Engineer: The target is the twitching motility protein PilT from Streptomyces, possibly just one domain: MTAHVVYDSGALIAVERGSAKFRYLHRTWRAAGITPVVPGPVLAQVWRGGARQYALAEFLKQCRVHVAYTVDDYRRAGWMLGHADLPNKQRPDAVDALVVLTAVLHHTDTVVTSDPADVAACAATLDWKLDPVVV

The starting antibody Fv, numbered sequentially along each chain: VH: EVQLLESGGGLVQPGGSLRLSCAASGLTFSDYAMTWVRQAPGKGLEWVSGISPYGSKTYYADSVKGRFTISRDNSKNTLYLQMNSLRAEDTAVYYCAKMGILYNSKGYWGQGTLVTVSS VL: DIQMTQSPSSLSASVGDRVTITCRSSQGILDYFAWYQQKPEKAPQSLIYAASYLQSGVPSRFSGSGSGTDFTLTISNLQPEDFATYYCQQLYSYPHTFGGGTKVEIK

Analyst: All structures and binding outcomes here are computed, not measured.

Engineer: Tell me if heavy-chain Lys98Ile compromises binding.

Analyst: Yes, severely, the prediction says. Lys98, in CDR-H3, forms a salt bridge with target Asp127, which uncharged isoleucine cannot do. The variant has no reliable placement on the target.

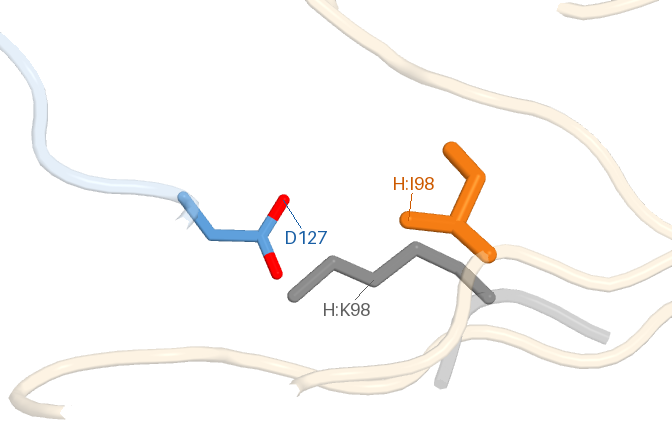
Heavy-chain Lys98Ile beside target Asp127, with the old side chain gray, the new one orange and target residues blue. The close-ups each come from a single predicted structure, whose polar contacts are dashed; the text counts only contacts that most of the models share.

Engineer: Does heavy-chain Lys98Asn push affinity up or down?

Analyst: Far down, as modelled, again without a dependable pose. Asparagine is polar but short and neutral, so this position probably needs lysine's charge or reach.

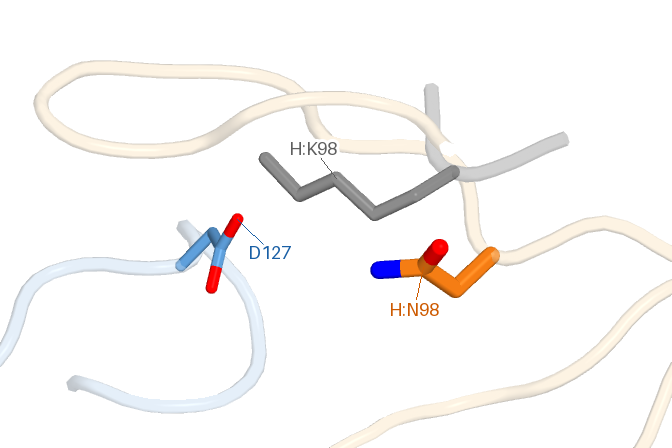
Heavy-chain Lys98Asn beside target Asp127.

Engineer: With heavy-chain Ser105Asp and light-chain Asp31Ile and Tyr92Pro, does the antibody hold on as well as before?

Analyst: No, its predicted hold is much weaker and its placement uncertain. Ser105 hydrogen-bonds to target Asp127, which aspartate could repel. Isoleucine cannot keep Asp31's salt bridge to target Arg76, and proline removes the ring lying against target Trp79. Any could be responsible.

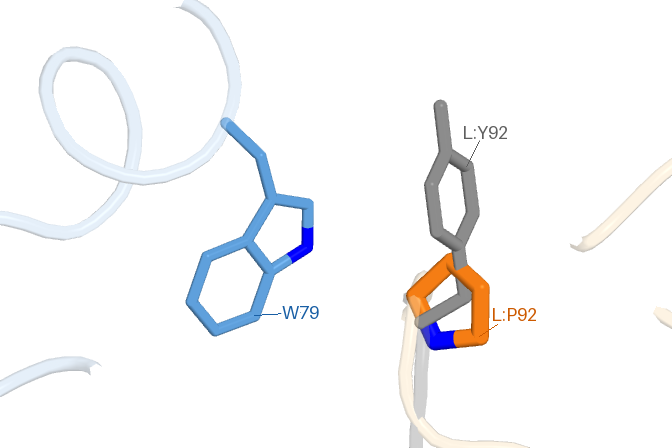
Light-chain Tyr92Pro near target Trp79, overlaid on the parent's pose.

Engineer: Are heavy-chain Met99Pro, Leu102Arg and Tyr103Arg likely to harm binding?

Analyst: Yes, likely harmful, with no trustworthy pose. In the parent, Met99 grazes target Asp127, Leu102 rests against target Arg76 and Leu126, and Tyr103 against target Val104 and Trp128. Stiffening CDR-H3 while adding charge beside hydrophobic residues may be too much together.

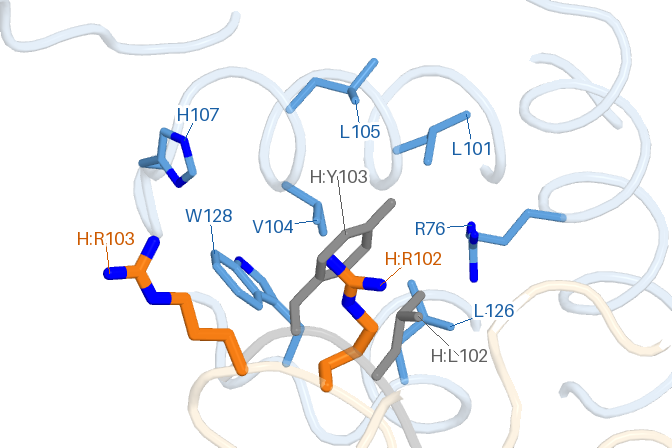
Heavy-chain Leu102Arg and Tyr103Arg near target Arg76, Val104, Leu126 and Trp128.

Engineer: Is the variant with heavy-chain Leu102Asp and Asn104Trp plus light-chain Leu30Gln and Tyr92Phe stronger or weaker than the parent?

Analyst: Much weaker in the prediction, and not convincingly docked. Both leucines turn polar, perhaps spoiling Leu102's fit against target Leu126 and Leu30's against target Asp72 and Arg75. Tryptophan also adds bulk near target Trp128, while phenylalanine keeps the ring that meets target Trp79.

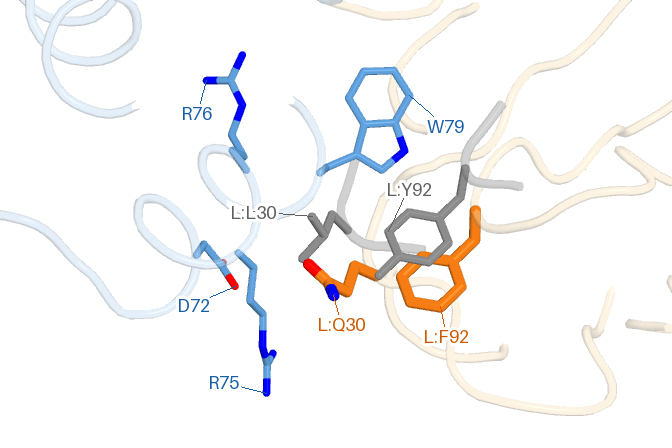
Light-chain Leu30Gln and Tyr92Phe near target Asp72, Arg75, Arg76 and Trp79.

Engineer: Tell me if heavy-chain Tyr32His, Leu102Ile and Ser105Leu with light-chain Tyr32Asp compromise binding.

Analyst: Yes, predicted binding falls sharply, leaving no clear pose. Heavy-chain Tyr32 and Ser105 both touch target Asp127, and leucine lacks serine's hydrogen-bonding hydroxyl. Aspartate removes the light-chain ring against target Arg76 and Trp79. The individual effects can't be separated.

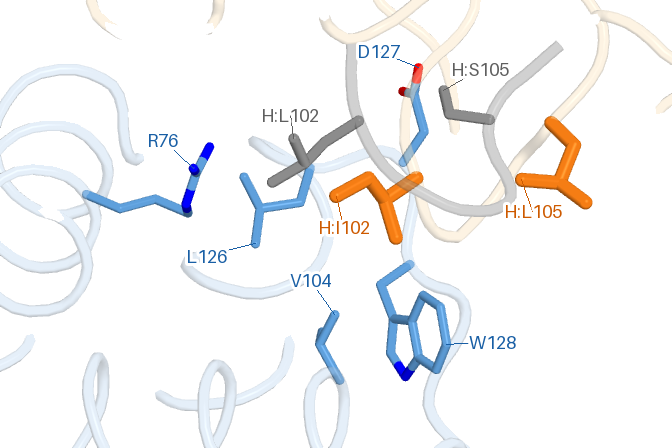
Heavy-chain Leu102Ile and Ser105Leu near target Leu126, Asp127 and Trp128, overlaid on the parent's pose.

Engineer: I'd welcome your opinion on whether heavy-chain Tyr32Phe, Ser56Arg and Leu102Arg with light-chain Tyr32Phe push affinity up or down.

Analyst: Neither direction, the prediction suggests, so the parent stays. Arg56 turns serine's hydrogen bond with target Asp85 into a salt bridge and reaches target Leu86 and Pro87. Arg102 lies against target Leu126 and Trp128. The heavy-chain phenylalanine still meets target Asp127 and the light-chain one target Trp79, so those hydroxyls look dispensable.

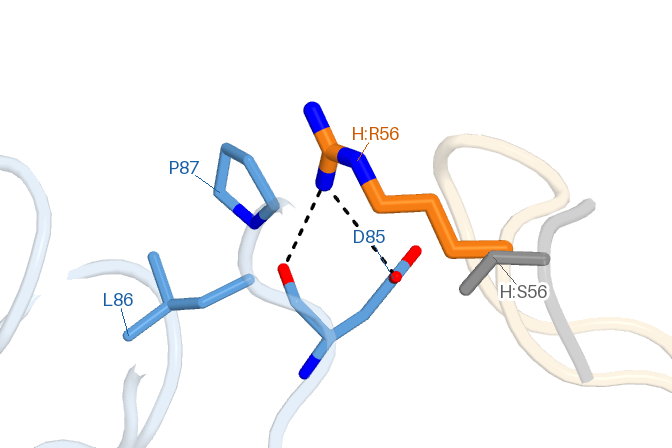
Heavy-chain Ser56Arg with target Asp85, Leu86 and Pro87.

Engineer: Does the variant with heavy-chain Lys98Asn and Leu102Ser plus light-chain Tyr32Ser hold on as well?

Analyst: No, it is expected to hold less well, and its pose is unresolved. Lys98Asn is already damaging alone, and the small serines probably offer little surface to target Arg76, Trp79 and Leu126.

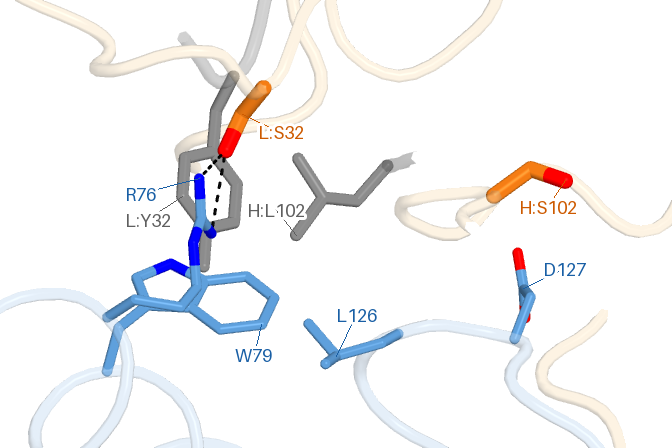
Heavy-chain Leu102Ser and light-chain Tyr32Ser near target Arg76, Trp79 and Leu126.

Engineer: Is heavy-chain Met99Arg likely to be harmful?

Analyst: No, likely beneficial, and this becomes the parent. Methionine only brushes target Asp127, whereas arginine forms a salt bridge with it and hydrogen-bonds to target Thr125's backbone. That long, positive side chain seems to outweigh small contact losses at heavy-chain Lys57 and Ser105.

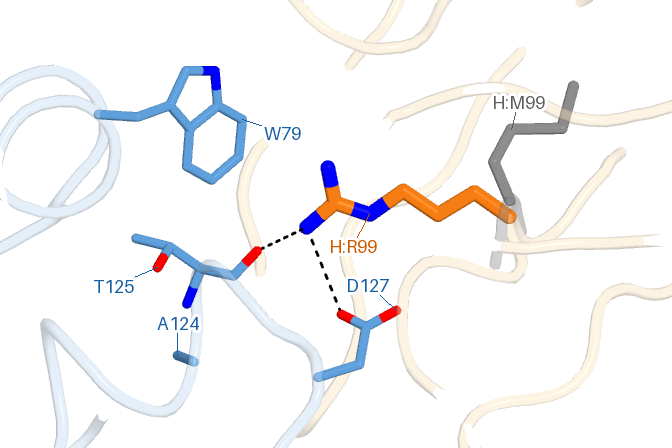
Heavy-chain Met99Arg with target Trp79, Ala124, Thr125 and Asp127.

Engineer: Is the heavy-chain Ser105Arg variant stronger or weaker than this parent?

Analyst: Weaker, as computed. Serine hydrogen-bonds to target Asp127. Arginine bonds to that residue's backbone, lies against target Trp128 and forms a salt bridge with target Asp109. Those added contacts don't explain the decline.

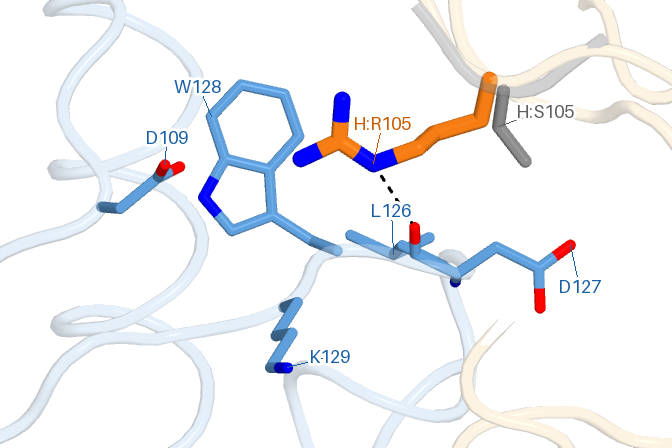
Heavy-chain Ser105Arg with target Asp109, Asp127 and Trp128.

Engineer: Tell me if heavy-chain Tyr103Pro compromises binding.

Analyst: Yes, modelled binding suffers. Tyrosine nestles against target Val104, His107 and Trp128, hydrogen-bonding to His107 and the Val104 backbone. Proline makes no lasting contact, and its rigid backbone may also constrain CDR-H3.

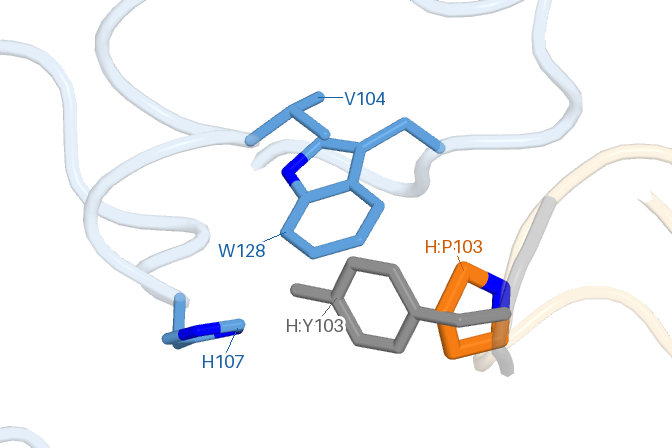
Heavy-chain Tyr103Pro near target Val104, His107 and Trp128.

Engineer: Do heavy-chain Thr28Gln, Arg99Tyr, Leu102Ile and Ser105Pro push affinity up or down?

Analyst: Steeply down in the prediction, with no credible pose. Thr28 only skims target Lys129, but tyrosine forfeits Arg99's salt bridge to target Asp127, and proline cannot keep Ser105's hydrogen bond there. Isoleucine may also fit differently against target Leu126.

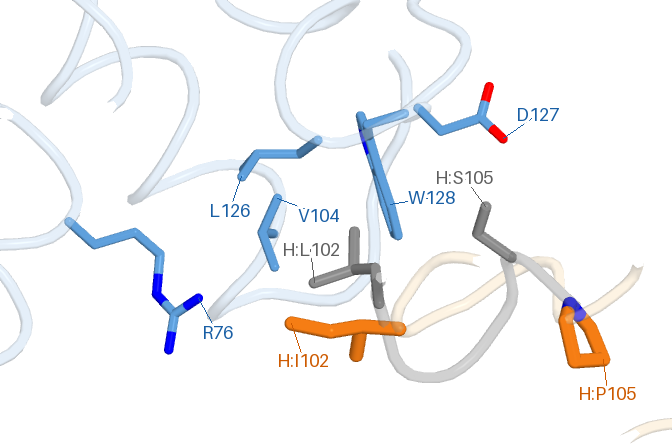
Heavy-chain Leu102Ile and Ser105Pro near target Val104, Leu126, Asp127 and Trp128.

Engineer: With heavy-chain Leu102Tyr and Tyr103Ser plus light-chain Ser52Lys, does it still hold on as well?

Analyst: Yes, and even better by prediction, so all three carry forward. Tyr102 keeps leucine's contact with target Val104 and Leu126, adding a hydrogen bond to target Arg76 and a backbone pairing with Leu126. Ser103 gives up most of tyrosine's contacts, and light-chain position 52 stays out of steady contact. Heavy-chain Gly100's backbone now bonds to target Asp127, while heavy-chain Tyr32 and Ser105 let go of it. CDR-H3 may be seating better, though no single replacement can claim the credit.

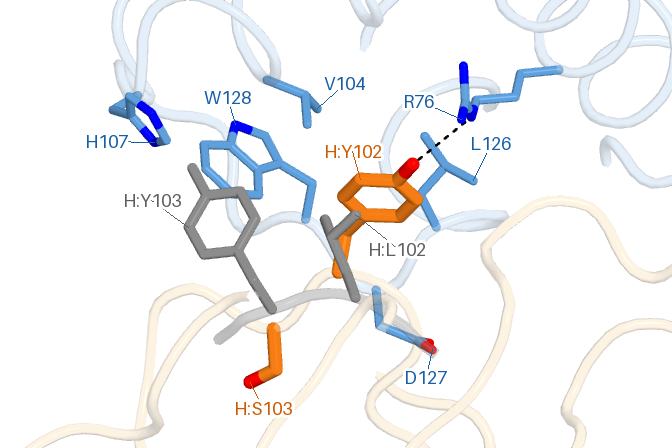
Heavy-chain Leu102Tyr and Tyr103Ser near target Arg76, Val104, Leu126 and Trp128.

Engineer: Is heavy-chain Ile101Met with light-chain Asp31Arg and Tyr53Arg likely to be harmful?

Analyst: Yes, likely harmful. Met101 loses isoleucine's contact with target Trp79 and Leu126 and its backbone bond to target Asp127. Arg31 loses the salt bridge to target Arg76, which may now repel it. Arg53 adds a hydrogen bond to target His107, but heavy-chain Arg99 and Gly100 also lose hydrogen bonds.

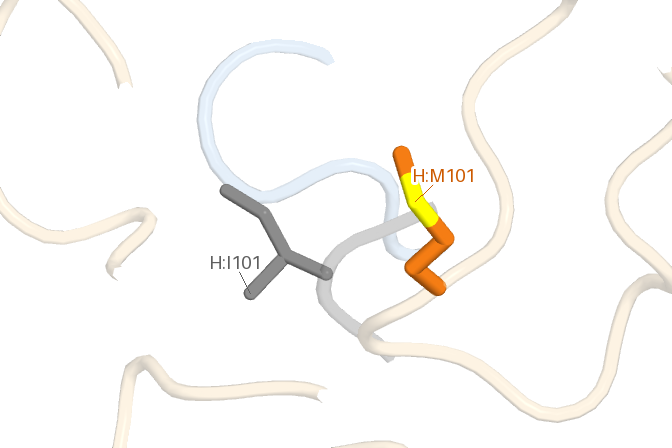
Heavy-chain Ile101Met, with the parent overlaid on the new pose and no target residue close enough to draw.

Engineer: Is the variant with heavy-chain Ser56Asn, Ile101Asp and Tyr102Phe plus light-chain Tyr92His stronger or weaker?

Analyst: Far weaker, as modelled, and it can't be placed reliably. Asp101 would put negative charge beside target Leu126 and Asp127, and Phe102 lacks a hydroxyl for target Arg76. The other replacements alter residues contacting target Asp85 and Trp79, so the cause stays open.

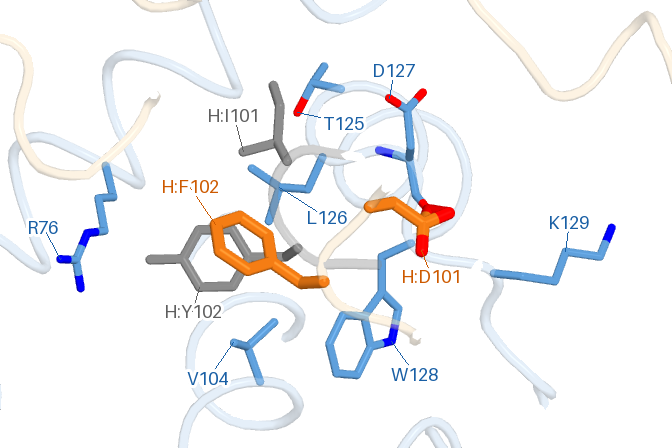
Heavy-chain Tyr102Phe and Ile101Asp near target Arg76, Leu126 and Asp127.

Engineer: Tell me if heavy-chain Ser52Met and Asn104Gln with light-chain Tyr32Pro compromise binding.

Analyst: Yes, predicted binding drops. Met52 gains contact with target Asp85 and Thr125, and Gln104 still meets target Trp128. But where tyrosine spans target Arg76, Trp79 and Leu126, proline reaches only Trp79, a plausible source of the loss.

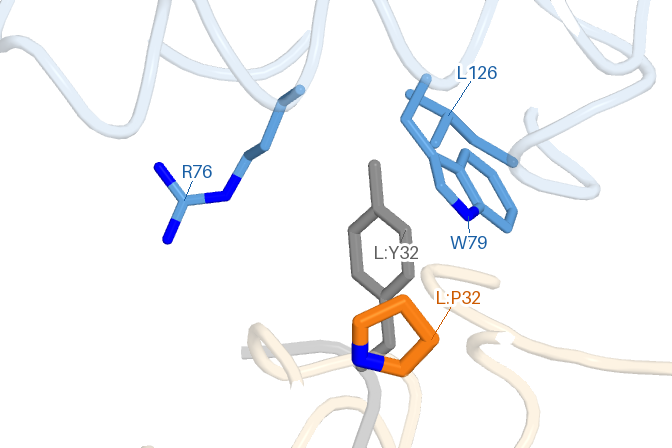
Light-chain Tyr32Pro with target Arg76, Trp79 and Leu126.

Engineer: Do heavy-chain Ser52Lys and Lys57Ser with light-chain Tyr32Phe and Phe33Val push affinity up or down?

Analyst: Up, in the prediction, and all four are kept. Heavy-chain Ser52 scarcely reaches target Asp85, whereas lysine forms a salt bridge with it and hydrogen-bonds to target His83's backbone. Position 57 stays marginal, Phe32 preserves the ring's contacts, and Val33 has no steady contact. The new charge pair may drive the gain, but it isn't tested alone.

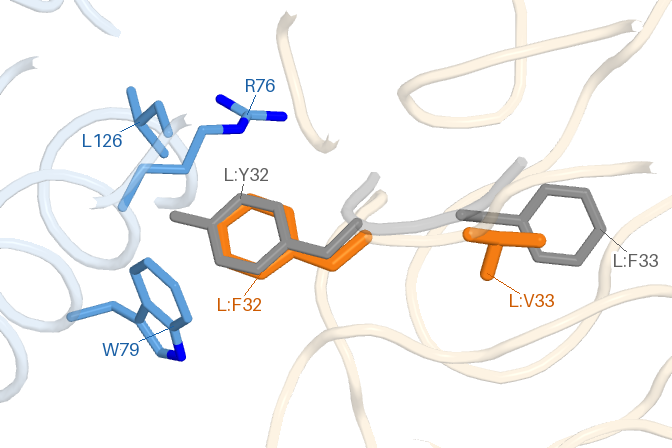
Light-chain Tyr32Phe and Phe33Val near target Arg76, Trp79 and Leu126.

Engineer: Which design comes out best overall?

Analyst: That last variant, predicted to bind far better than the start, with a confidently modelled interface: VH: EVQLLESGGGLVQPGGSLRLSCAASGLTFSDYAMTWVRQAPGKGLEWVSGIKPYGSSTYYADSVKGRFTISRDNSKNTLYLQMNSLRAEDTAVYYCAKRGIYSNSKGYWGQGTLVTVSS VL: DIQMTQSPSSLSASVGDRVTITCRSSQGILDFVAWYQQKPEKAPQSLIYAAKYLQSGVPSRFSGSGSGTDFTLTISNLQPEDFATYYCQQLYSYPHTFGGGTKVEIK

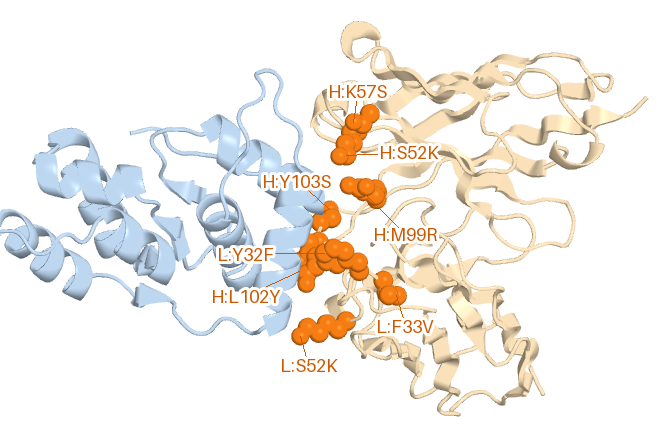
The final complex, target pale blue and binder pale orange, with side chains that differ from the start as orange spheres.

Engineer: What does this target want from a binder?

Analyst: The predictions favor well-placed opposite charges: heavy-chain Arg99 for target Asp127, heavy-chain Lys52 for target Asp85, heavy-chain Asp31 for target Lys129 and light-chain Asp31 for target Arg76. They also favor keeping heavy-chain Lys98, judging by its replacements in the starting design.

The target's Arg76, Trp79, Val104 and Leu126 suit hydrophobic and aromatic partners: heavy-chain Ile101 and Tyr102, and light-chain Leu30, Phe32 and Tyr92. The CDR-H3 backbone bonds to target Leu126 and Asp127, with heavy-chain Asn104 against target Trp128.

The predictions discourage prolines in these contact loops, acidic residues in CDR-H3, losing the ring at light-chain 32 and replacing heavy-chain Ser105, though much of that evidence comes from combined replacements.